Target, the DRBM domain of ribonuclease 3 from Borreliella afzelii: DYKSLLQEYVQKKYKISPNYKLDKEIGPDHDKVFCVELYVGEKFISNGKGKSKKEAEMRAAEVALKAMED

Starting antibody Fv, with VH and VL each numbered sequentially: VH: QVQLVQSGAEVKKPGASVKVSCKASGYTFTVRLINWMRQAPGQGLEWMGWINNSNGKTTYADKFQGRVTFTLDTSISTAYMELSRLRSDDTAVYYCARSFDPFSLNSPMDIWGQGTLVTVSS VL: DVVMTQSPLSLPVTLGQPASISCRSSQSVVDSNGINYLHWYLQKPGQSPQLLIYEASNRASGVPDRFSGSGSGTDFTLKISRVEAEDVGVYYCMQSFDTPWTFGQGTKLEIK

The two are predicted to dock like this:
């Protein structure tokens, strides 16, 4: 679970939680795409998109964890 | 494999501008900061500022505010530093460096470019 | 601006002997979570700086364990337990707590 892994790392080192902020919703009501921004503290980290807020958040967290691997 | 490669040395006259490129490879360019530093001949290191590659936000050291601009071309994983109205005391080696910790705005730099000598003389 | 003061500025050392470099900041560089935003770099002759120690005491990847960092708040120390020829260069401390980020003046380590 990308969100759980990111939470664990960020909480351990920085004593805060990752913050997911809904940026916008795109498309018709029955086929919406949710766009989420991920922050750690004041630092903007990544975006994520998905058919639900949870999916969008998972995608943003995945980008962040990928960056940790270099 | 992770590296930053900078553009070549430049000779400029006072009053001109210089634009130094910094091409990244081997890592996820968009999550980490790029910092810019300079080092005058025989002198110590001086931080000029950073750019957040994920959203283009910049922070400039007050000394350079109004004369320096950091930009990005994310399609080619390249950061740029432009310094205008050059003076002889801007003669230095200019370095780009990536942030070590992708989650911190206060991260030190782990990978540095090779440096670009900019000489400003009449 | 946070002023970073290193001592000594020149450090001649006999091979195999220990070396110690001090760095003092004009203001605290530790945050409310206990993270010291104080880092050490080595610039070998003709090279770009390389990160040695981050956040006061953590060795960067590939840095030999003869290097260690300590301190908190305003007083920091870099130690080399046994100096080797490859350790020659200029050592800089740097704070990343407040902008502008600032470096110490450098300590030139030489083999005597």

All structures and binding effects described here come from computation, not from experiment.

## Mutant 1

VH L33F/VL Y37F replaces a leucine that rests on target K43 and a tyrosine that grazes target Y14. The mutant comes out far behind in the prediction, so the starting Fv remains the working design. No reliable binding pose emerges. Crowding near target K43 is one possible cause, and loss of the tyrosine hydroxyl another.

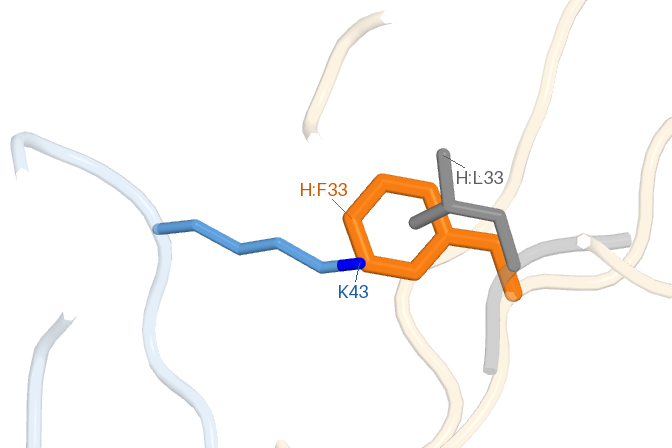
VH L33F beside target K43, with the old side chain in gray, the new one in orange and the target residue in blue. These views use one predicted model apiece and draw its polar contacts as dashes; the discussion ignores those that don't recur across predictions.

## Mutant 2

VH Y27D/S104Y alters residues that contact target D70 and Y14, respectively. The predicted effect is negative, and the mutant's placement is uncertain. The aspartate may repel target D70, or the tyrosine may be too large for the space the serine fills.

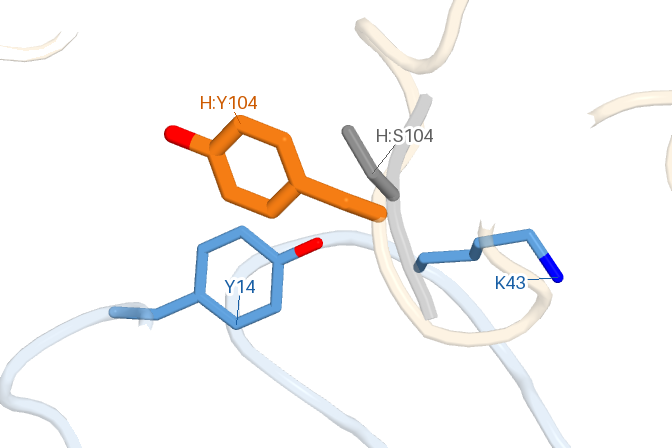
VH S104Y with target Y14 and K43.

## Mutant 3

In VH S54T/D101V, the outgoing serine touches target F44 and hydrogen-bonds to its backbone. The outgoing aspartate forms a salt bridge with target K13 and a hydrogen bond with target Y14. The predicted effect is strongly negative, with no dependable pose. Valine can make neither of the aspartate's polar interactions, a plausible cost, although the threonine may also contribute.

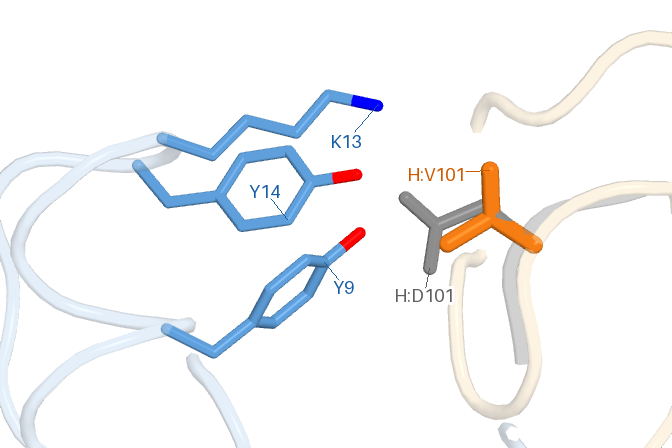
VH D101V overlaid on the working design's pose, with target Y9, K13 and Y14.

## Mutant 4

VH S54R/D101G changes the same serine at target F44 and the same aspartate at target K13 and Y14. This pair falls far behind in the prediction and cannot be placed reliably. Glycine leaves no carboxylate to pair with the lysine, and arginine may be hard to accommodate against the target strand.

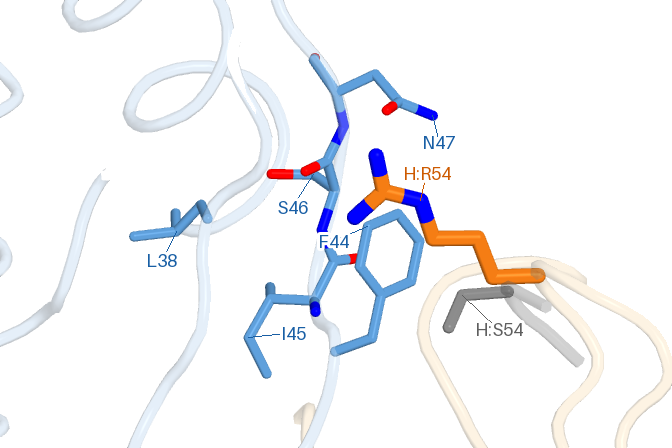
VH S54R overlaid on the working design's pose, with target L38 and F44 through N47.

## Mutant 5

VH L105F/VL D98Q exchanges a leucine lying against target E42 and K43 and an aspartate with no persistent target contact. The mutant comes out ahead in the prediction and becomes the working design. VH F105 keeps both contacts, VL Q98 makes no lasting ones, and VH D101 gains a hydrogen bond to target Y9. The ring may better cover the aliphatic stems of target E42 and K43, but its effect cannot be separated from removal of the VL charge.

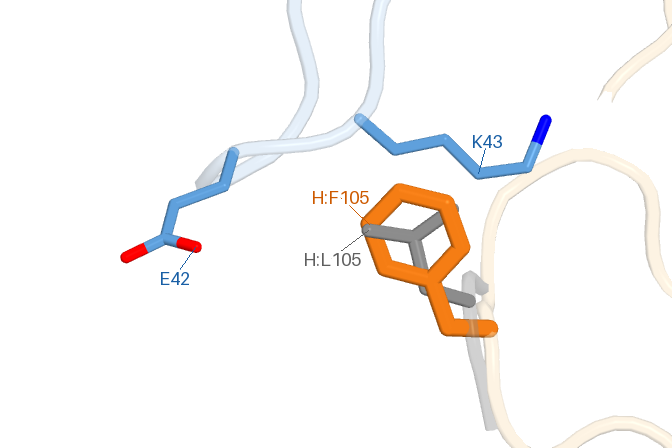
VH L105F with target E42 and K43.

## Mutant 6

VH N55R/F103H replaces an asparagine on target F44 and a phenylalanine nestled among target L6, Y9, V10, V40, I45, A64 and M68. The predicted effect is large and negative, and the pose is unresolved. The smaller, more polar histidine probably suits this hydrophobic pocket poorly, though the arginine may share responsibility.

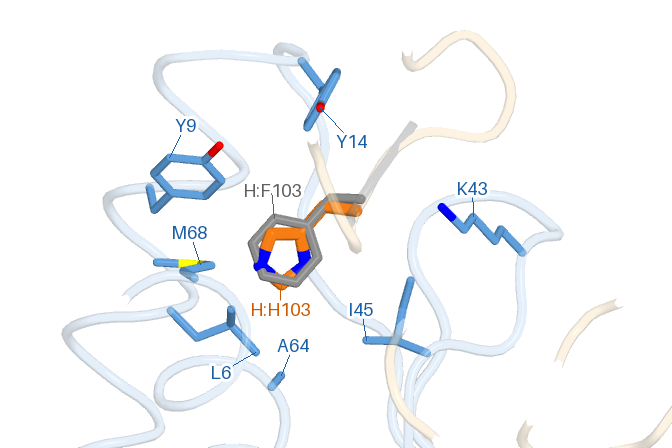
VH F103H among target residues including L6, Y9, I45, A64 and M68.

## Mutant 7

VH F100L/VL D31H changes two residues that do not consistently touch the target. The predicted effect is positive, and both mutations enter the working design. Neither new residue makes a stable contact, and VL N33 loses its hydrogen bond to the backbone of target Y14. The contacts do not explain the gain.

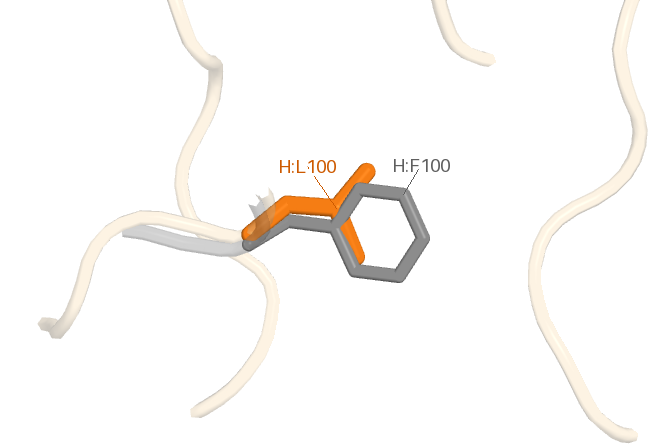
VH F100L, with no target residue near enough to draw.

## Mutant 8

VH S54G/D101E removes a serine that now touches target F44 and I45 and hydrogen-bonds to the latter's backbone. It also lengthens the aspartate that engages target K13 and Y14. The prediction puts the mutant far behind. VH G54 makes a backbone hydrogen bond to target N47, while VH E101 still bonds to target Y14 but lacks the salt bridge. VH Y27 and P102 also lose contact with target D70 and M68, respectively. The extra methylene may misplace the carboxylate, suggesting that charge alone is insufficient.

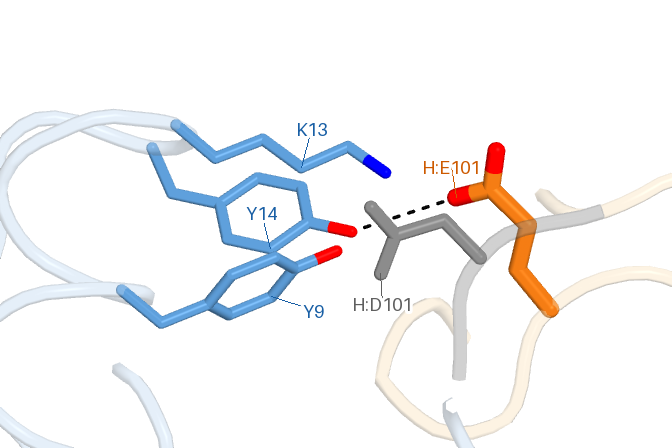
VH D101E with target Y9, K13 and Y14.

## Mutant 9

In VH P102Q/VL N33D, the original proline contacts target M68 and bonds through its backbone to target K43, while the asparagine lies against target K15. The predicted effect is strongly negative, leaving no trustworthy pose. Losing proline's rigidity may unsettle CDR-H3, although the new VL charge could also matter.

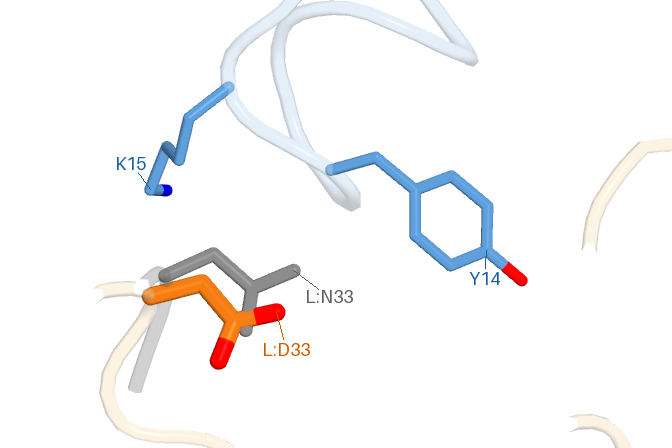
VL N33D overlaid on the working design's pose, with target Y14 and K15.

## Mutant 10

VH D101E/S104V alters the aspartate paired with target K13 and a nearby serine, both of which contact target Y14. The mutant lands far behind in the prediction, with its pose in doubt. Glutamate may again reach poorly, and the branched valine could crowd the tyrosine.

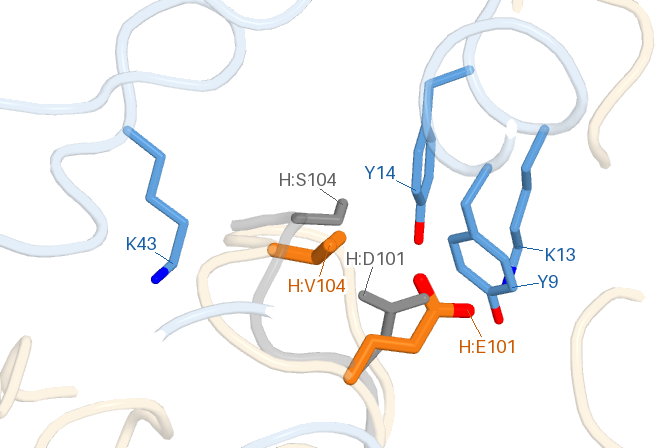
VH D101E/S104V overlaid on the working design's pose, with target Y9, K13, Y14 and K43.

## Mutant 11

VH S54N/VL Y37F replaces the serine on target F44 and I45 and the tyrosine that brushes target Y14. Here the predicted effect is negative. VH N54 hydrogen-bonds to the backbones of both strand residues, but VL F37 has no stable contact and VH F103 loses touch with target V10. The added hydrogen bond may not repay the lost packing.

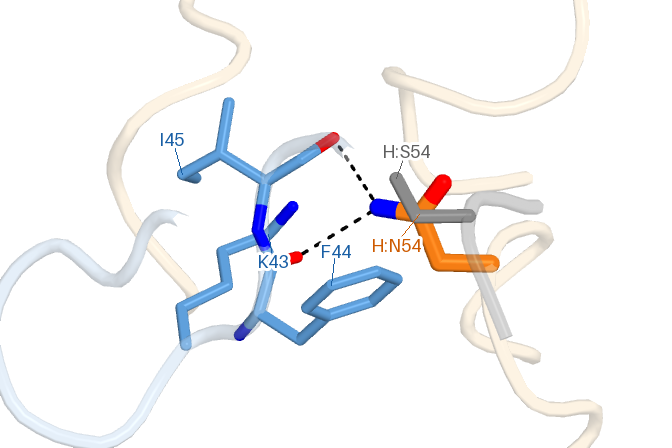
VH S54N with target K43, F44 and I45.

## Mutant 12

VH V31L/D101F enlarges a valine resting on target A67 and replaces the aspartate bonded to target K13 and Y14. The pair comes out far behind in the prediction, without a credible pose. A nonpolar ring is probably a poor substitute for the carboxylate, and the leucine may add crowding at the helix.

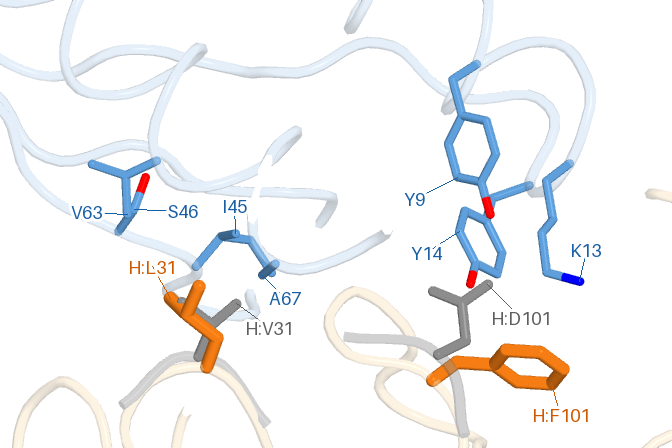
VH V31L/D101F with target residues including K13, Y14, V63 and A67.

## Mutant 13

VH N53P/S54G changes an asparagine with no lasting target contact and the serine on target F44 and I45. The mutant comes out ahead in the prediction and is carried forward as the working design. VH P53 has no steady contact and VH G54 only skims target F44, so new contacts do not account for the gain. A proline-glycine pair may favor a suitable turn in CDR-H2. The result also suggests that VH D101E is the main liability in mutant 8.

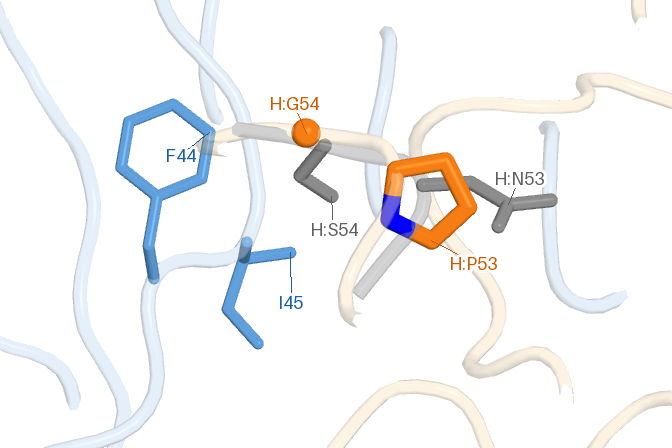
VH N53P/S54G with target F44 and I45.

## Mutant 14

VH T28F/G54L replaces a threonine whose backbone bonds to target D70 and the glycine at the edge of target F44. The predicted effect is sharply negative. VH F28 trades that bond for contact with target K66 and A67, VH L54 meets target F44, I45 and S46, and VH F103 loses target V10. Bulk at the rim may shift the Fv and loosen its fit in the pocket.

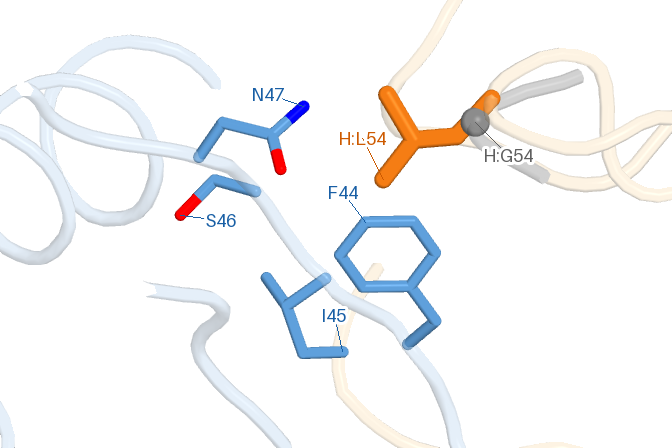
VH G54L with target F44, I45, S46 and N47.

## Mutant 15

VH N55D/VL H31D changes the asparagine on target F44 and reverts a histidine that lacks stable target contacts. The mutant comes out about level in the prediction, and the working design is unchanged. VH D55 still touches target F44, and VL N33 regains its bond to the target Y14 backbone. Aspartate's resemblance to asparagine may preserve the fit, though the two mutations could also offset each other.

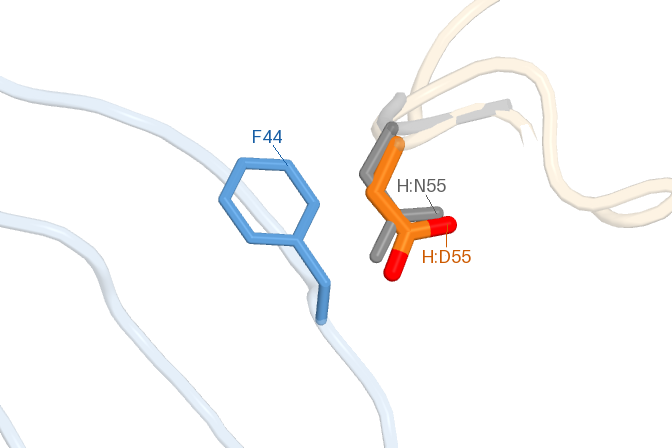
VH N55D beside target F44.

## Mutant 16

VH R32H/G54F replaces an arginine that hydrogen-bonds to the backbones of target A67 and D70, along with the glycine grazing target F44. The prediction leaves this mutant far behind, with no well-defined pose. Histidine probably lacks the arginine's reach, and phenylalanine may strain or crowd the CDR-H2 turn.

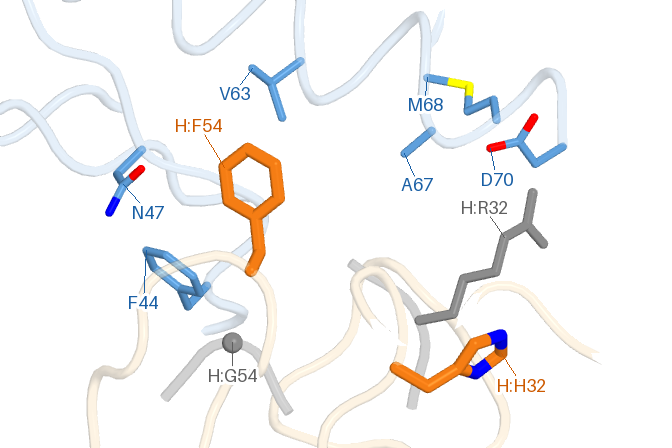
VH R32H/G54F with target residues including F44, N47, A67 and D70.

## Mutant 17

VH N55V/VL N33F substitutes hydrophobic residues for asparagines touching target F44 and K15, respectively. The predicted effect is strongly negative. Each new side chain keeps its partner, so the contacts offer no explanation. One or both loops may depend on a small polar residue for their shape or solvation.

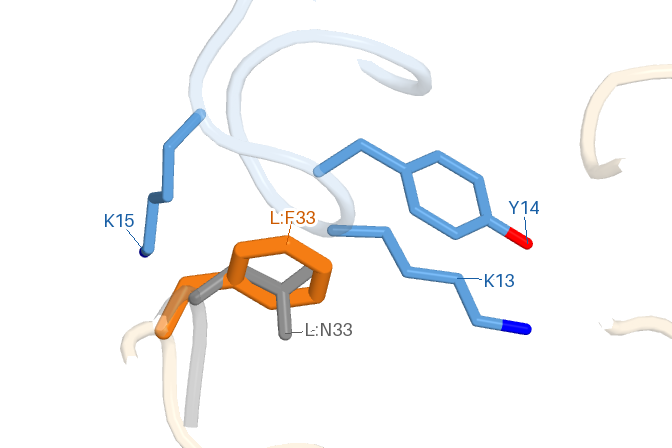
VL N33F with target K13, Y14 and K15.

## Final design

The best design is mutant 13, which carries VH N53P/S54G/F100L/L105F and VL D31H/D98Q. It comes out far ahead of the starting Fv in the prediction, and its interface is modelled with confidence.

Final sequence: VH: QVQLVQSGAEVKKPGASVKVSCKASGYTFTVRLINWMRQAPGQGLEWMGWINPGNGKTTYADKFQGRVTFTLDTSISTAYMELSRLRSDDTAVYYCARSLDPFSFNSPMDIWGQGTLVTVSS VL: DVVMTQSPLSLPVTLGQPASISCRSSQSVVHSNGINYLHWYLQKPGQSPQLLIYEASNRASGVPDRFSGSGSGTDFTLKISRVEAEDVGVYYCMQSFQTPWTFGQGTKLEIK

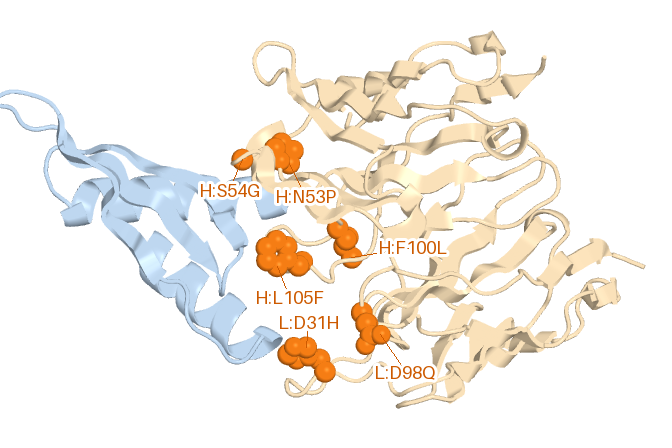
The final complex, with the target in pale blue, the binder in pale orange and side chains that differ from the start as orange spheres.

## What the predictions favor

Because every mutant carries two mutations, preferences at single positions are inferences. The predictions favor an interface centered on CDR-H3. VH F103 places a nonpolar ring in the pocket between the target's helices and strands, and VH P102 bonds through its backbone to target K43. The short carboxylate of VH D101 engages target Y9, K13 and Y14, with VL E55 supplying a second salt bridge to the lysine. A small VH S104 sits against target Y14, and an aromatic VH F105 is accommodated over target E42 and K43.

Around this core, the favored design keeps the long VH R32 reaching the backbone of target A67 and D70, proline-glycine at VH 53 and 54, and small polar residues at VH 55 and VL 33. The predictions argue against replacing VH D101, even with glutamate, putting a polar ring at VH 103, giving up VH P102 or VL Y37, and adding bulk at VH 54 or 104. Extra contacts at the rim do not by themselves improve predicted binding.